Scientist: The target is a Tat pathway signal sequence domain protein from Phyllobacteriaceae: MRSAAAWGRILTAALLASAVPLHGAAAQEAGETSPAAILSVELNGLQPTETGCRFTFVVSNGLGGELASAAFELVLFDKAGMVSRMTIVDFKDLPQGKTKVRQFDFSGVDCANLGRVLVNDATDCTGTGIDARACIRDLKTETRADVAFGT

The starting nanobody, numbered sequentially, is: DVQLVESGGGLVQPGGSLRLSCAASGFISRLYVMGWFRQAPGKEREFIGAISVRSGFTFYAVSVKGRFTISRDNSKNTLYLQMNSLRPEDTAVYYCAATNLIDFNIGRDFDYWGQGTLVTVSS

Predicted structure:
């Protein structure tokens, strides 16, 4: 009978040891610390077409100036990691603060065999109050498609 | 209209090196991609590699990756193919090619072709 009382006290102490801090300091997700400028390009979707693959981009100009032209060289890789396509997509003018949806049809591209989409270079980045380097320097890429997309 | 002229072909021993040149002339301001192909006797024409004239990005066929290098001199409008560690199976006629198309697919025909230059790798 001496062991049962000691065990009951130990079990009670073990319950107190479950005071894992619920005050896990919430890792304060630092809000954006004033990113000065962002050109946002999202690969929103891939749609098989009769002749290839349709890319949908959602593009938002947060650069702080008017883009008269924004064009990028894309390099498409297949799932084996080989370059299969190289193309220029031209988003044309992007007014300050405007979001646009742009679609591009790529003949002969199999959406299902697409492994990666690389933004390789900005081939045109012009506008009032726009640094020519801004389209790459301040580029933020995202994807909602099951394909890697970025620089 | 674009004209492409290859040069630098010849006889080289196995393990040797050779540099091919391709001079571009005519209406070249809109060229997007230049590249190299080869055709061995009795074989289909094989893609070697290409360069974006606008970005300088290069890519190669698996068969030559690590041995061959493509470069371009913008001031001379000249494309180069540096071939190292040459093997007898590299023996072929080498062609320079170019396109104005802004949507380049490896399976698409190039618009402009040179006459070819023969490379023979033999002891």
């Amino acid at each position: 009978m001496r062991s049962a009382a000691a065990w009951g006290r130990i079990l009670t102490a073990a319950l107190l040891a479950s005071a894992v801090p619920l005050h896990g300091a919430a890792a304060q997700e630092a809000g954006e610390t004033s990113p000065a400028a962002i050109l946002s390009v999202e690969l929103n979707g891939l749609q098989p077409t009769e002749t290839g693959c349709r890319f949908t981009f959602v593009v938002s100009n947060g650069l702080g100036g008017e883009l008269a032209s924004a064009a990028f060289e894309l390099v498409l890789f297949d799932k084996a990691g080989m370059v299969s396509r190289m193309t220029i997509v031209d988003f044309k003018d992007l007014p300050q603060g405007k979001t646009k949806v742009r679609q591009f049809d790529f003949s002969g591209v199999d959406c299902a065999n697409l492994g990666r989409v690389l933004v390789n270079d900005a081939t045109d980045c012009t506008g009032t109050g726009i640094d020519a380097r801004a389209c790459i320097r301040d580029l933020k890429t995202e994807t909602r498609a099951d394909v890697a997309f970025g620089t | 209209d674009v004209q492409l002229v290859e040069s630098g072909g010849g006889l080289v021993q196995p393990g040797g090196s050779l540099r091919l040149s391709c001079a571009a002339s005519g209406f070249i301001s809109r060229l997007y991609v230049m590249g190299w192909f080869r055709q061995a006797p009795g074989k289909e024409r094989e893609f070697i590699g290409a360069i974006s004239v606008r970005s300088g990005f290069t890519f190669y066929a698996v068969s030559v990756k690590g041995r061959f290098t493509i470069s371009r001199d913008n001031s001379k409008n000249t494309l180069y193919l540096q071939m190292n560690s040459l093997r007898p199976e590299d023996t072929a006629v080498y062609y320079c090619a170019a396109t104005n198309l802004i949507d380049f697919n490896i399976g698409r025909d190039f618009d402009y072709w040179g006459q070819g230059t023969l490379v023979t790798v033999s002891s």

All structures and binding effects here are computed rather than measured.

The first trial is Y32K in CDR1. The tyrosine hydrogen-bonds to target E73 and rests against E73, M86 and I88. Is lysine bad news for binding?

Colleague: Yes, predicted binding suffers, and no reliable pose emerges. Lysine could pair with the glutamate, but probably cannot replace the ring's broad contact.

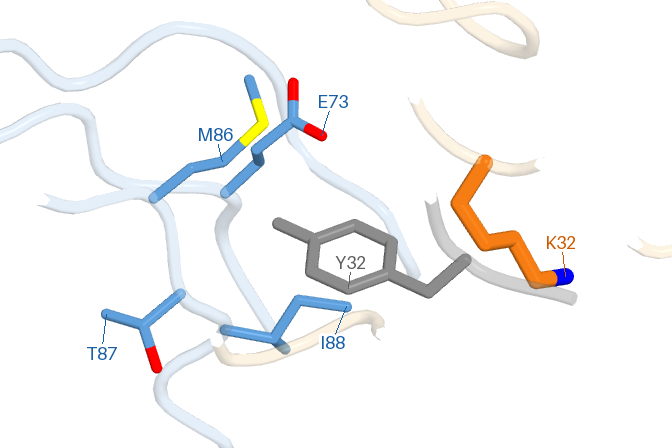
Y32K near target E73, M86 and I88, with the old side chain gray, the new one orange and target residues blue. Only one of the repeated predictions is pictured each time, with dashes for its possible hydrogen bonds; the text goes by what most predictions agree on, which may be fewer bonds.

Scientist: In CDR2, F57 lies against target V75, V83 and N120. Would F57L be an upgrade?

Colleague: No, a predicted downgrade, with the binder's placement uncertain. Leucine is hydrophobic too, but may be too small to cover that patch.

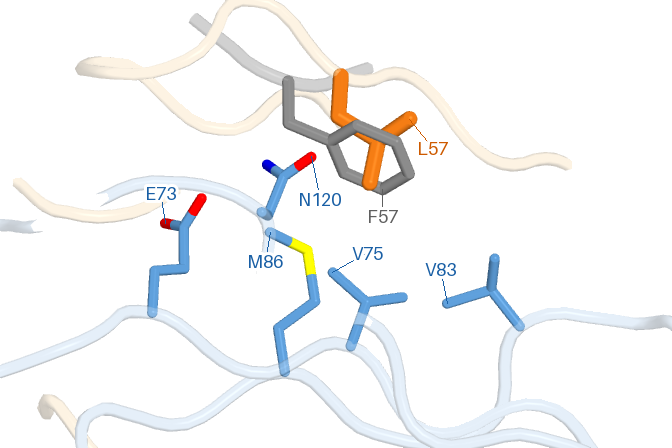
F57L near target V75, V83 and N120.

Scientist: N105 in CDR3 touches target R85. Does the binder attach better after N105D?

Colleague: No, it is predicted to attach less well. An acid beside arginine sounds attractive, and without a dependable structure the loss stays unexplained.

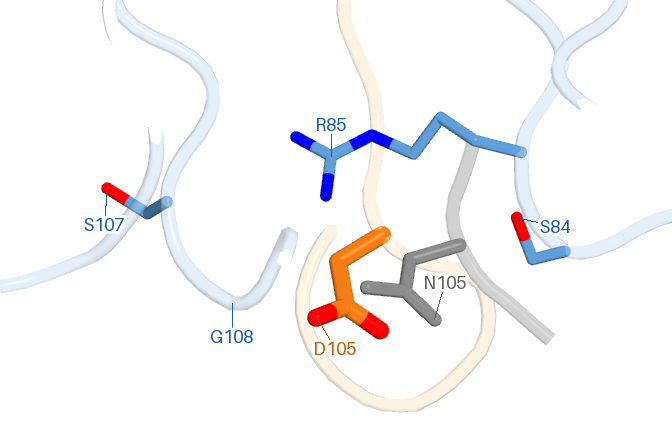
N105D near target S84 and R85.

Scientist: In CDR2, S55 hydrogen-bonds to target E73, while F59 touches V83 and M86. Does binding survive S55Y with F59M intact?

Colleague: No, predicted binding weakens and the pose is unclear. Tyrosine may crowd the glutamate, or methionine may fit worse than the ring, but their effects cannot be separated.

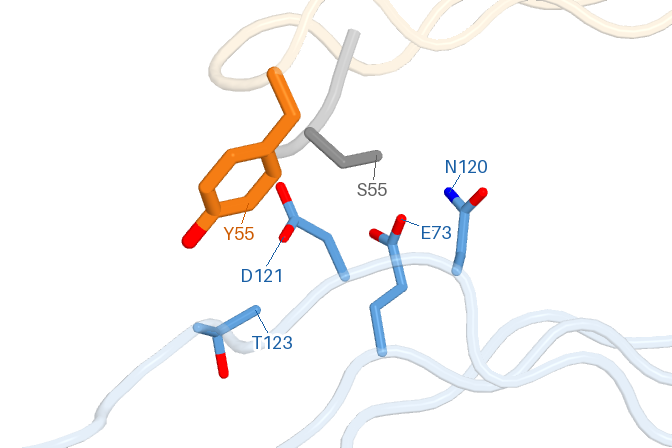
S55Y near target E73, N120 and D121.

Scientist: In CDR3, D103 forms a salt bridge with target R85 and touches T87, while F104 bonds backbone to backbone with target M86. Is D103E with F104Y bad news?

Colleague: Yes, modelled binding suffers, with no trustworthy pose. Both edits are conservative, so perhaps this stretch has little room for either a longer acid or an added hydroxyl.

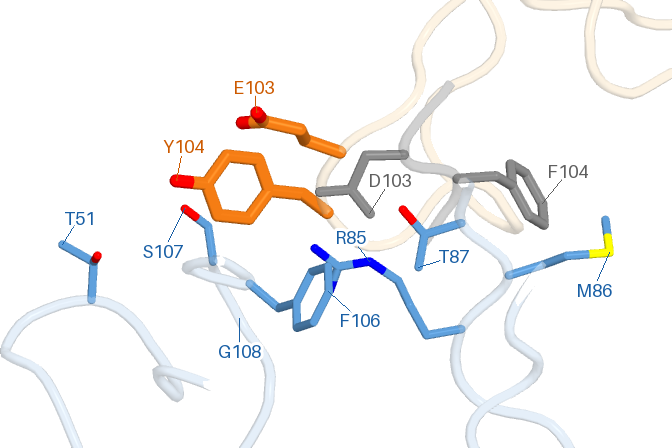
D103E and F104Y laid onto the earlier pose, near target R85, M86 and T87.

Scientist: S52 in CDR2 hydrogen-bonds to target E73 and touches M86. Suppose someone swaps in S52K. Is that an upgrade?

Colleague: No, a large predicted downgrade, and the binder finds no clear placement. Lysine probably overfills a space suited to serine, despite its complementary charge.

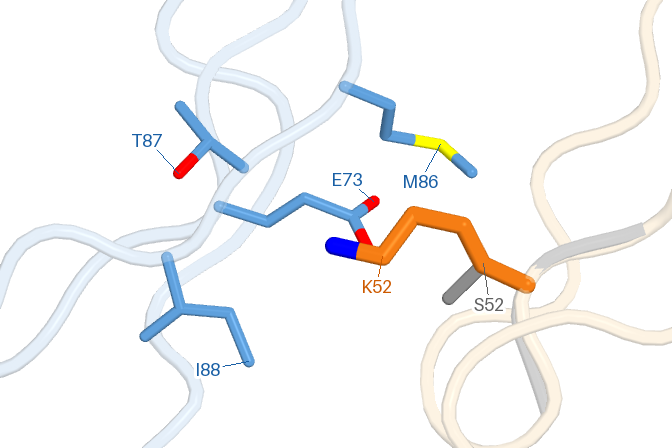
S52K laid onto the earlier pose, near target E73 and M86.

Scientist: Y32F removes the hydroxyl from the ring bonded to target E73, and F57R replaces the ring on target V75 and V83. With both, does the binder attach better?

Colleague: No, it is expected to attach less well, and its position is unresolved. A lost hydrogen bond or a charge against the valines could each contribute.

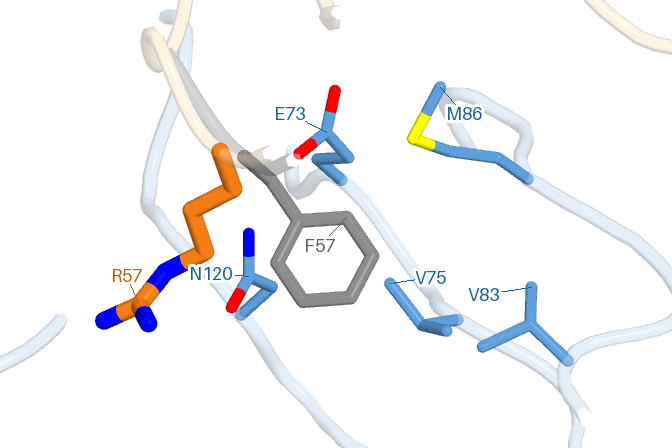
F57R laid onto the earlier pose, near target V75, V83 and N120.

Scientist: Back at the serine bonded to target E73, does binding survive S52R intact?

Colleague: No, predicted binding weakens sharply, leaving no credible pose. As with lysine, bulk seems to outweigh any charge attraction.

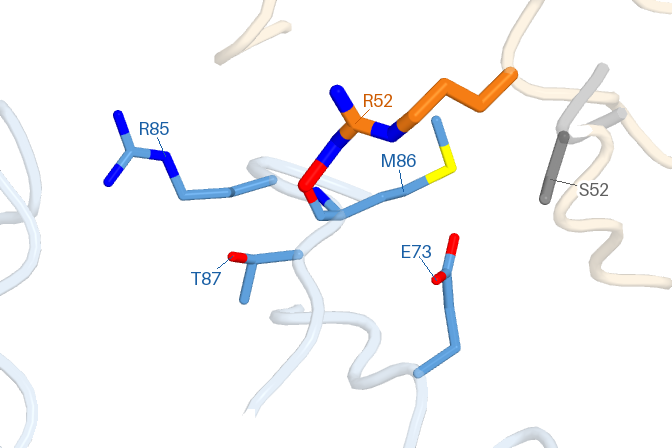
S52R near target E73 and M86.

Scientist: F104D changes the residue whose backbone pairs with target M86. Is that bad news?

Colleague: Yes, computed binding suffers badly, and the new contacts are uncertain. Aspartate has the same backbone, but its charge is probably a poor neighbour for the hydrophobic methionine.

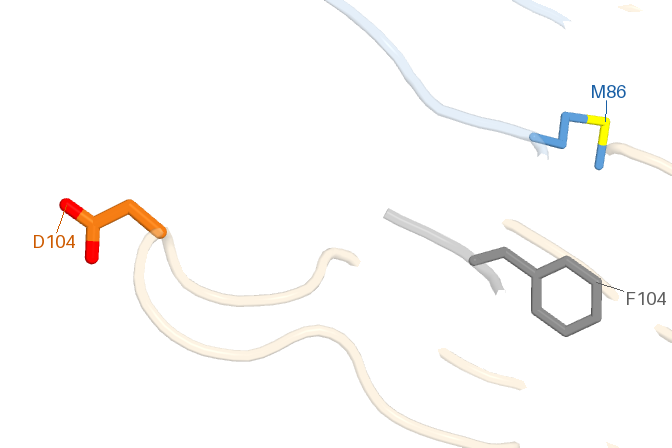
F104D laid onto the earlier pose, near target M86.

Scientist: V33 in CDR1 only grazes target M86. Would V33M be an upgrade?

Colleague: No, more of a wash in the predictions. The new methionine settles against target M86, but binder S52 loses its contact there, so the changes may cancel. The starting sequence remains the working design.

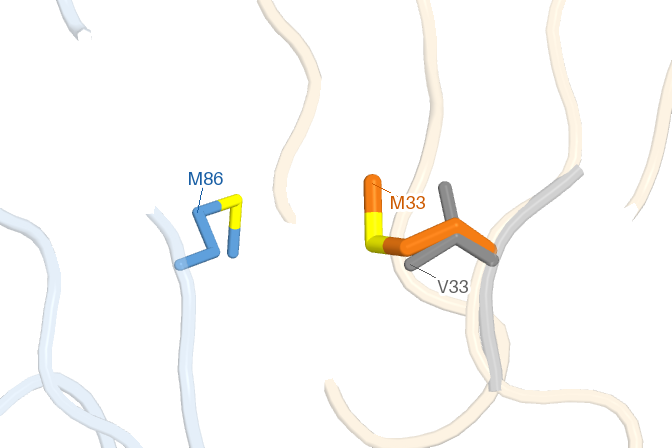
V33M near target M86.

Scientist: Y32M replaces the tyrosine touching target E73, M86 and I88. Does the binder attach better?

Colleague: No, it is predicted to attach less well, with no settled pose. Methionine offers neither ring nor hydroxyl, suggesting that hydrophobicity alone is insufficient.

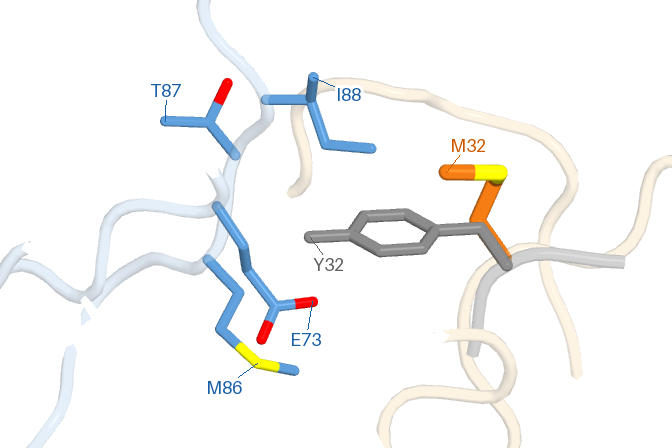
Y32M near target E73, M86 and I88.

Scientist: Does binding survive S52I, at the serine between target E73 and M86?

Colleague: No, modelled binding weakens and the geometry is doubtful. Isoleucine adds branched bulk and gives up the side-chain hydrogen bond, and either may matter.

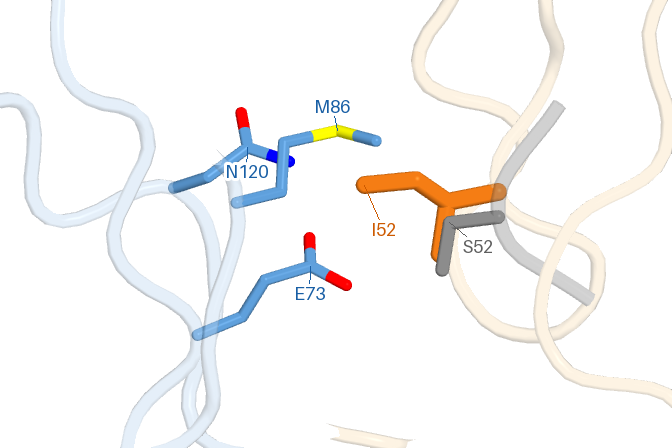
S52I near target E73 and M86.

Scientist: Y32R with D103Y replaces the partners of target E73 and R85, respectively. Frankly, is that bad news?

Colleague: Yes, predicted binding suffers, without a convincing pose. Losing the original ring's packing or the aspartate's salt bridge could explain it, but neither edit is isolated.

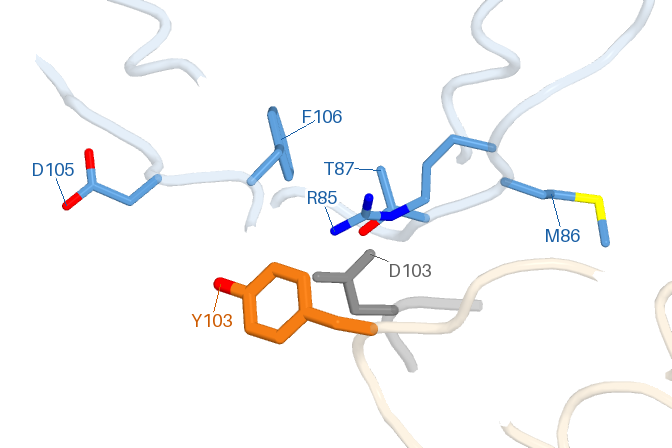
D103Y laid onto the earlier pose, near target R85, T87 and F106.

Scientist: Suppose S55T replaces the other CDR2 serine bonded to target E73. Is that an upgrade?

Colleague: Yes, a predicted upgrade, and it joins the working design. Threonine keeps the hydrogen bond and also nestles against target E73 and D121. Its extra methyl probably fills spare room while the hydroxyl does the same job.

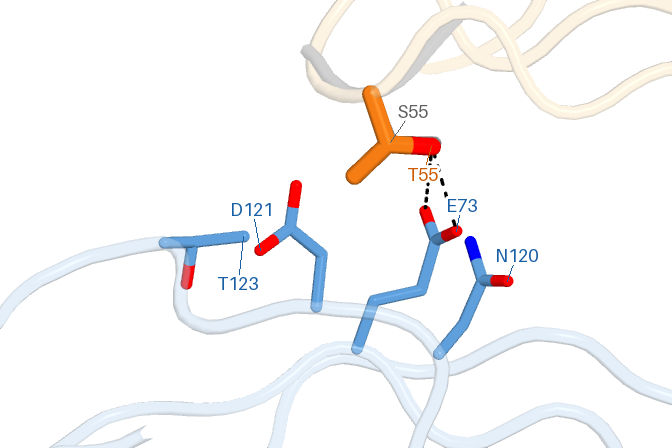
S55T near target E73, N120 and D121.

Scientist: S52 still hydrogen-bonds to target E73. Does the binder attach better after the same swap there, S52T?

Colleague: No, it is predicted to attach less well, so serine stays. T52 touches target M86 but loses the bond to E73. Binder Y32 and V33 lose contact with M86, binder R54 trades target I88 for a salt bridge with D121, and binder I106 gains a backbone bond to target S84. Even one methyl seems to disturb the fit.

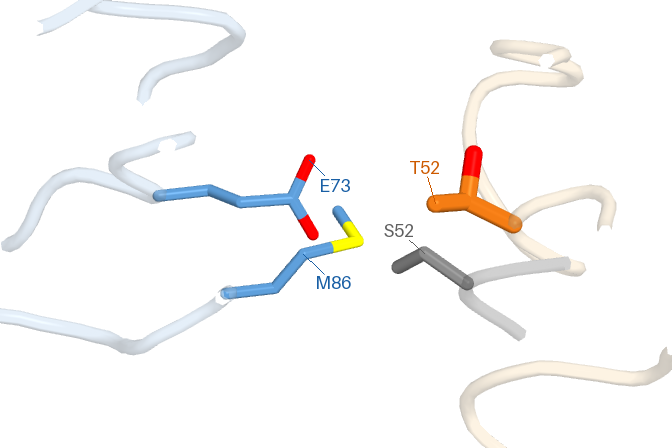
S52T near target E73 and M86.

Scientist: I106 in CDR3 leans on target V83 and S84. Does binding survive I106P intact?

Colleague: Yes, and it is predicted to improve, so proline is carried forward. It touches only target S84, and binder D103 loses its packing against R85, so the contacts don't explain the gain. Proline may stiffen the loop in a useful shape.

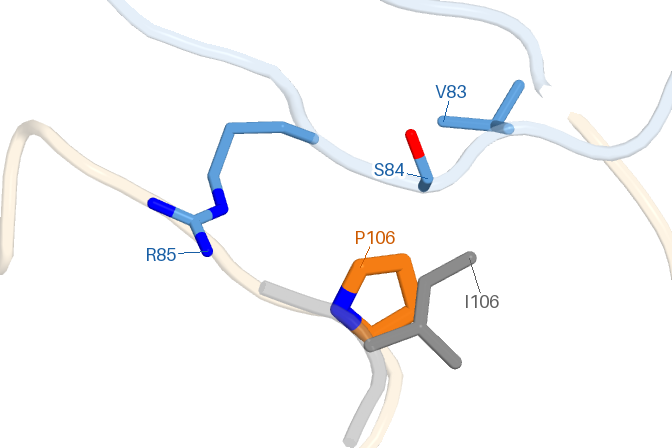
I106P near target V83, S84 and R85.

Scientist: Neither V53 in CDR2 nor G107 in CDR3 touches the target consistently. Is V53R with G107R bad news?

Colleague: No, good news: predicted binding rises, and both enter the working design. R107 lies along target M82 and hydrogen-bonds to the backbone of V83, while R53 finds no lasting partner. Binder P106 gains contact with target R85 and M86, as binder Y32 and S52 leave M86 and N105 leaves R85. The long reach of R107 is a plausible reason, but neither edit can be credited alone.

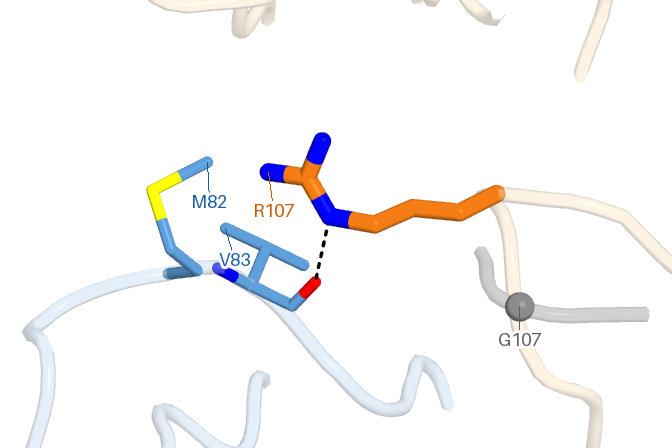
G107R near target M82 and V83, with the old binder laid onto the new pose.

Scientist: F57 still rests on target V75, V83 and N120. Would F57R by itself be an upgrade?

Colleague: No, a large predicted downgrade with no reliable placement, so phenylalanine stays. Together with leucine's result, this suggests that the patch prefers a broad, nonpolar ring.

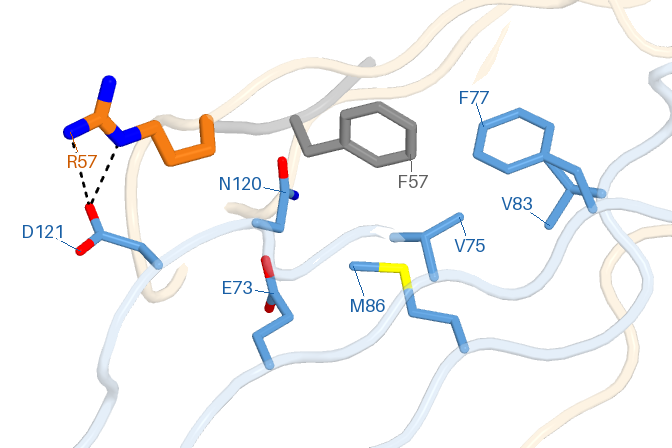
F57R near target V75, V83 and N120.

Scientist: Which design is best overall?

Colleague: The one carrying V53R, S55T, I106P and G107R. It is predicted to bind far better than the start, with moderate confidence in its modelled interface: DVQLVESGGGLVQPGGSLRLSCAASGFISRLYVMGWFRQAPGKEREFIGAISRRTGFTFYAVSVKGRFTISRDNSKNTLYLQMNSLRPEDTAVYYCAATNLIDFNPRRDFDYWGQGTLVTVSS

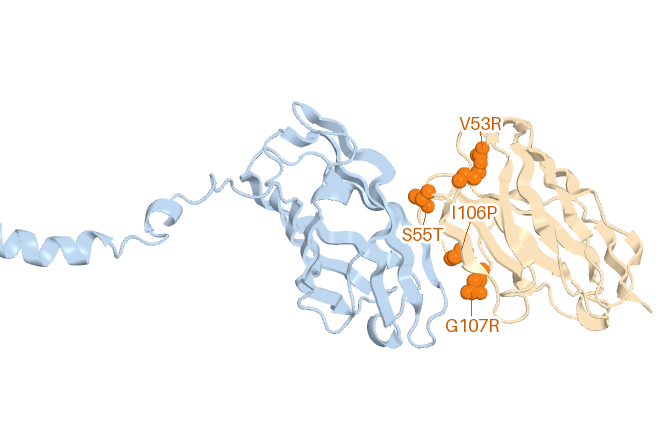
The final complex, with the target pale blue, the binder pale orange and side chains that differ from the start as orange spheres.

Scientist: What does this target want from a binder?

Colleague: The predictions favor hydroxyl groups around target E73, supplied by tyrosine at binder position 32, serine at 52 and threonine at 55, which also bonds to target N120 in the final model. They favor nonpolar cover for target V75, V83 and M86, chiefly from binder F57, F59 and F104.

In CDR3, the favored design pairs the backbones of I102 and F104 with the target strand at I88 and M86, and keeps D103 in a salt bridge with target R85. It has proline at 106 and arginine at 107, reaching target M82 and V83, though that arginine is supported only together with V53R.

The predictions argue against enlarging binder S52, giving up the rings at 32 or 57, or placing aspartate at 104 or 105. Near target E73 especially, they favor a well-fitted hydrogen-bond donor over a long, positively charged side chain.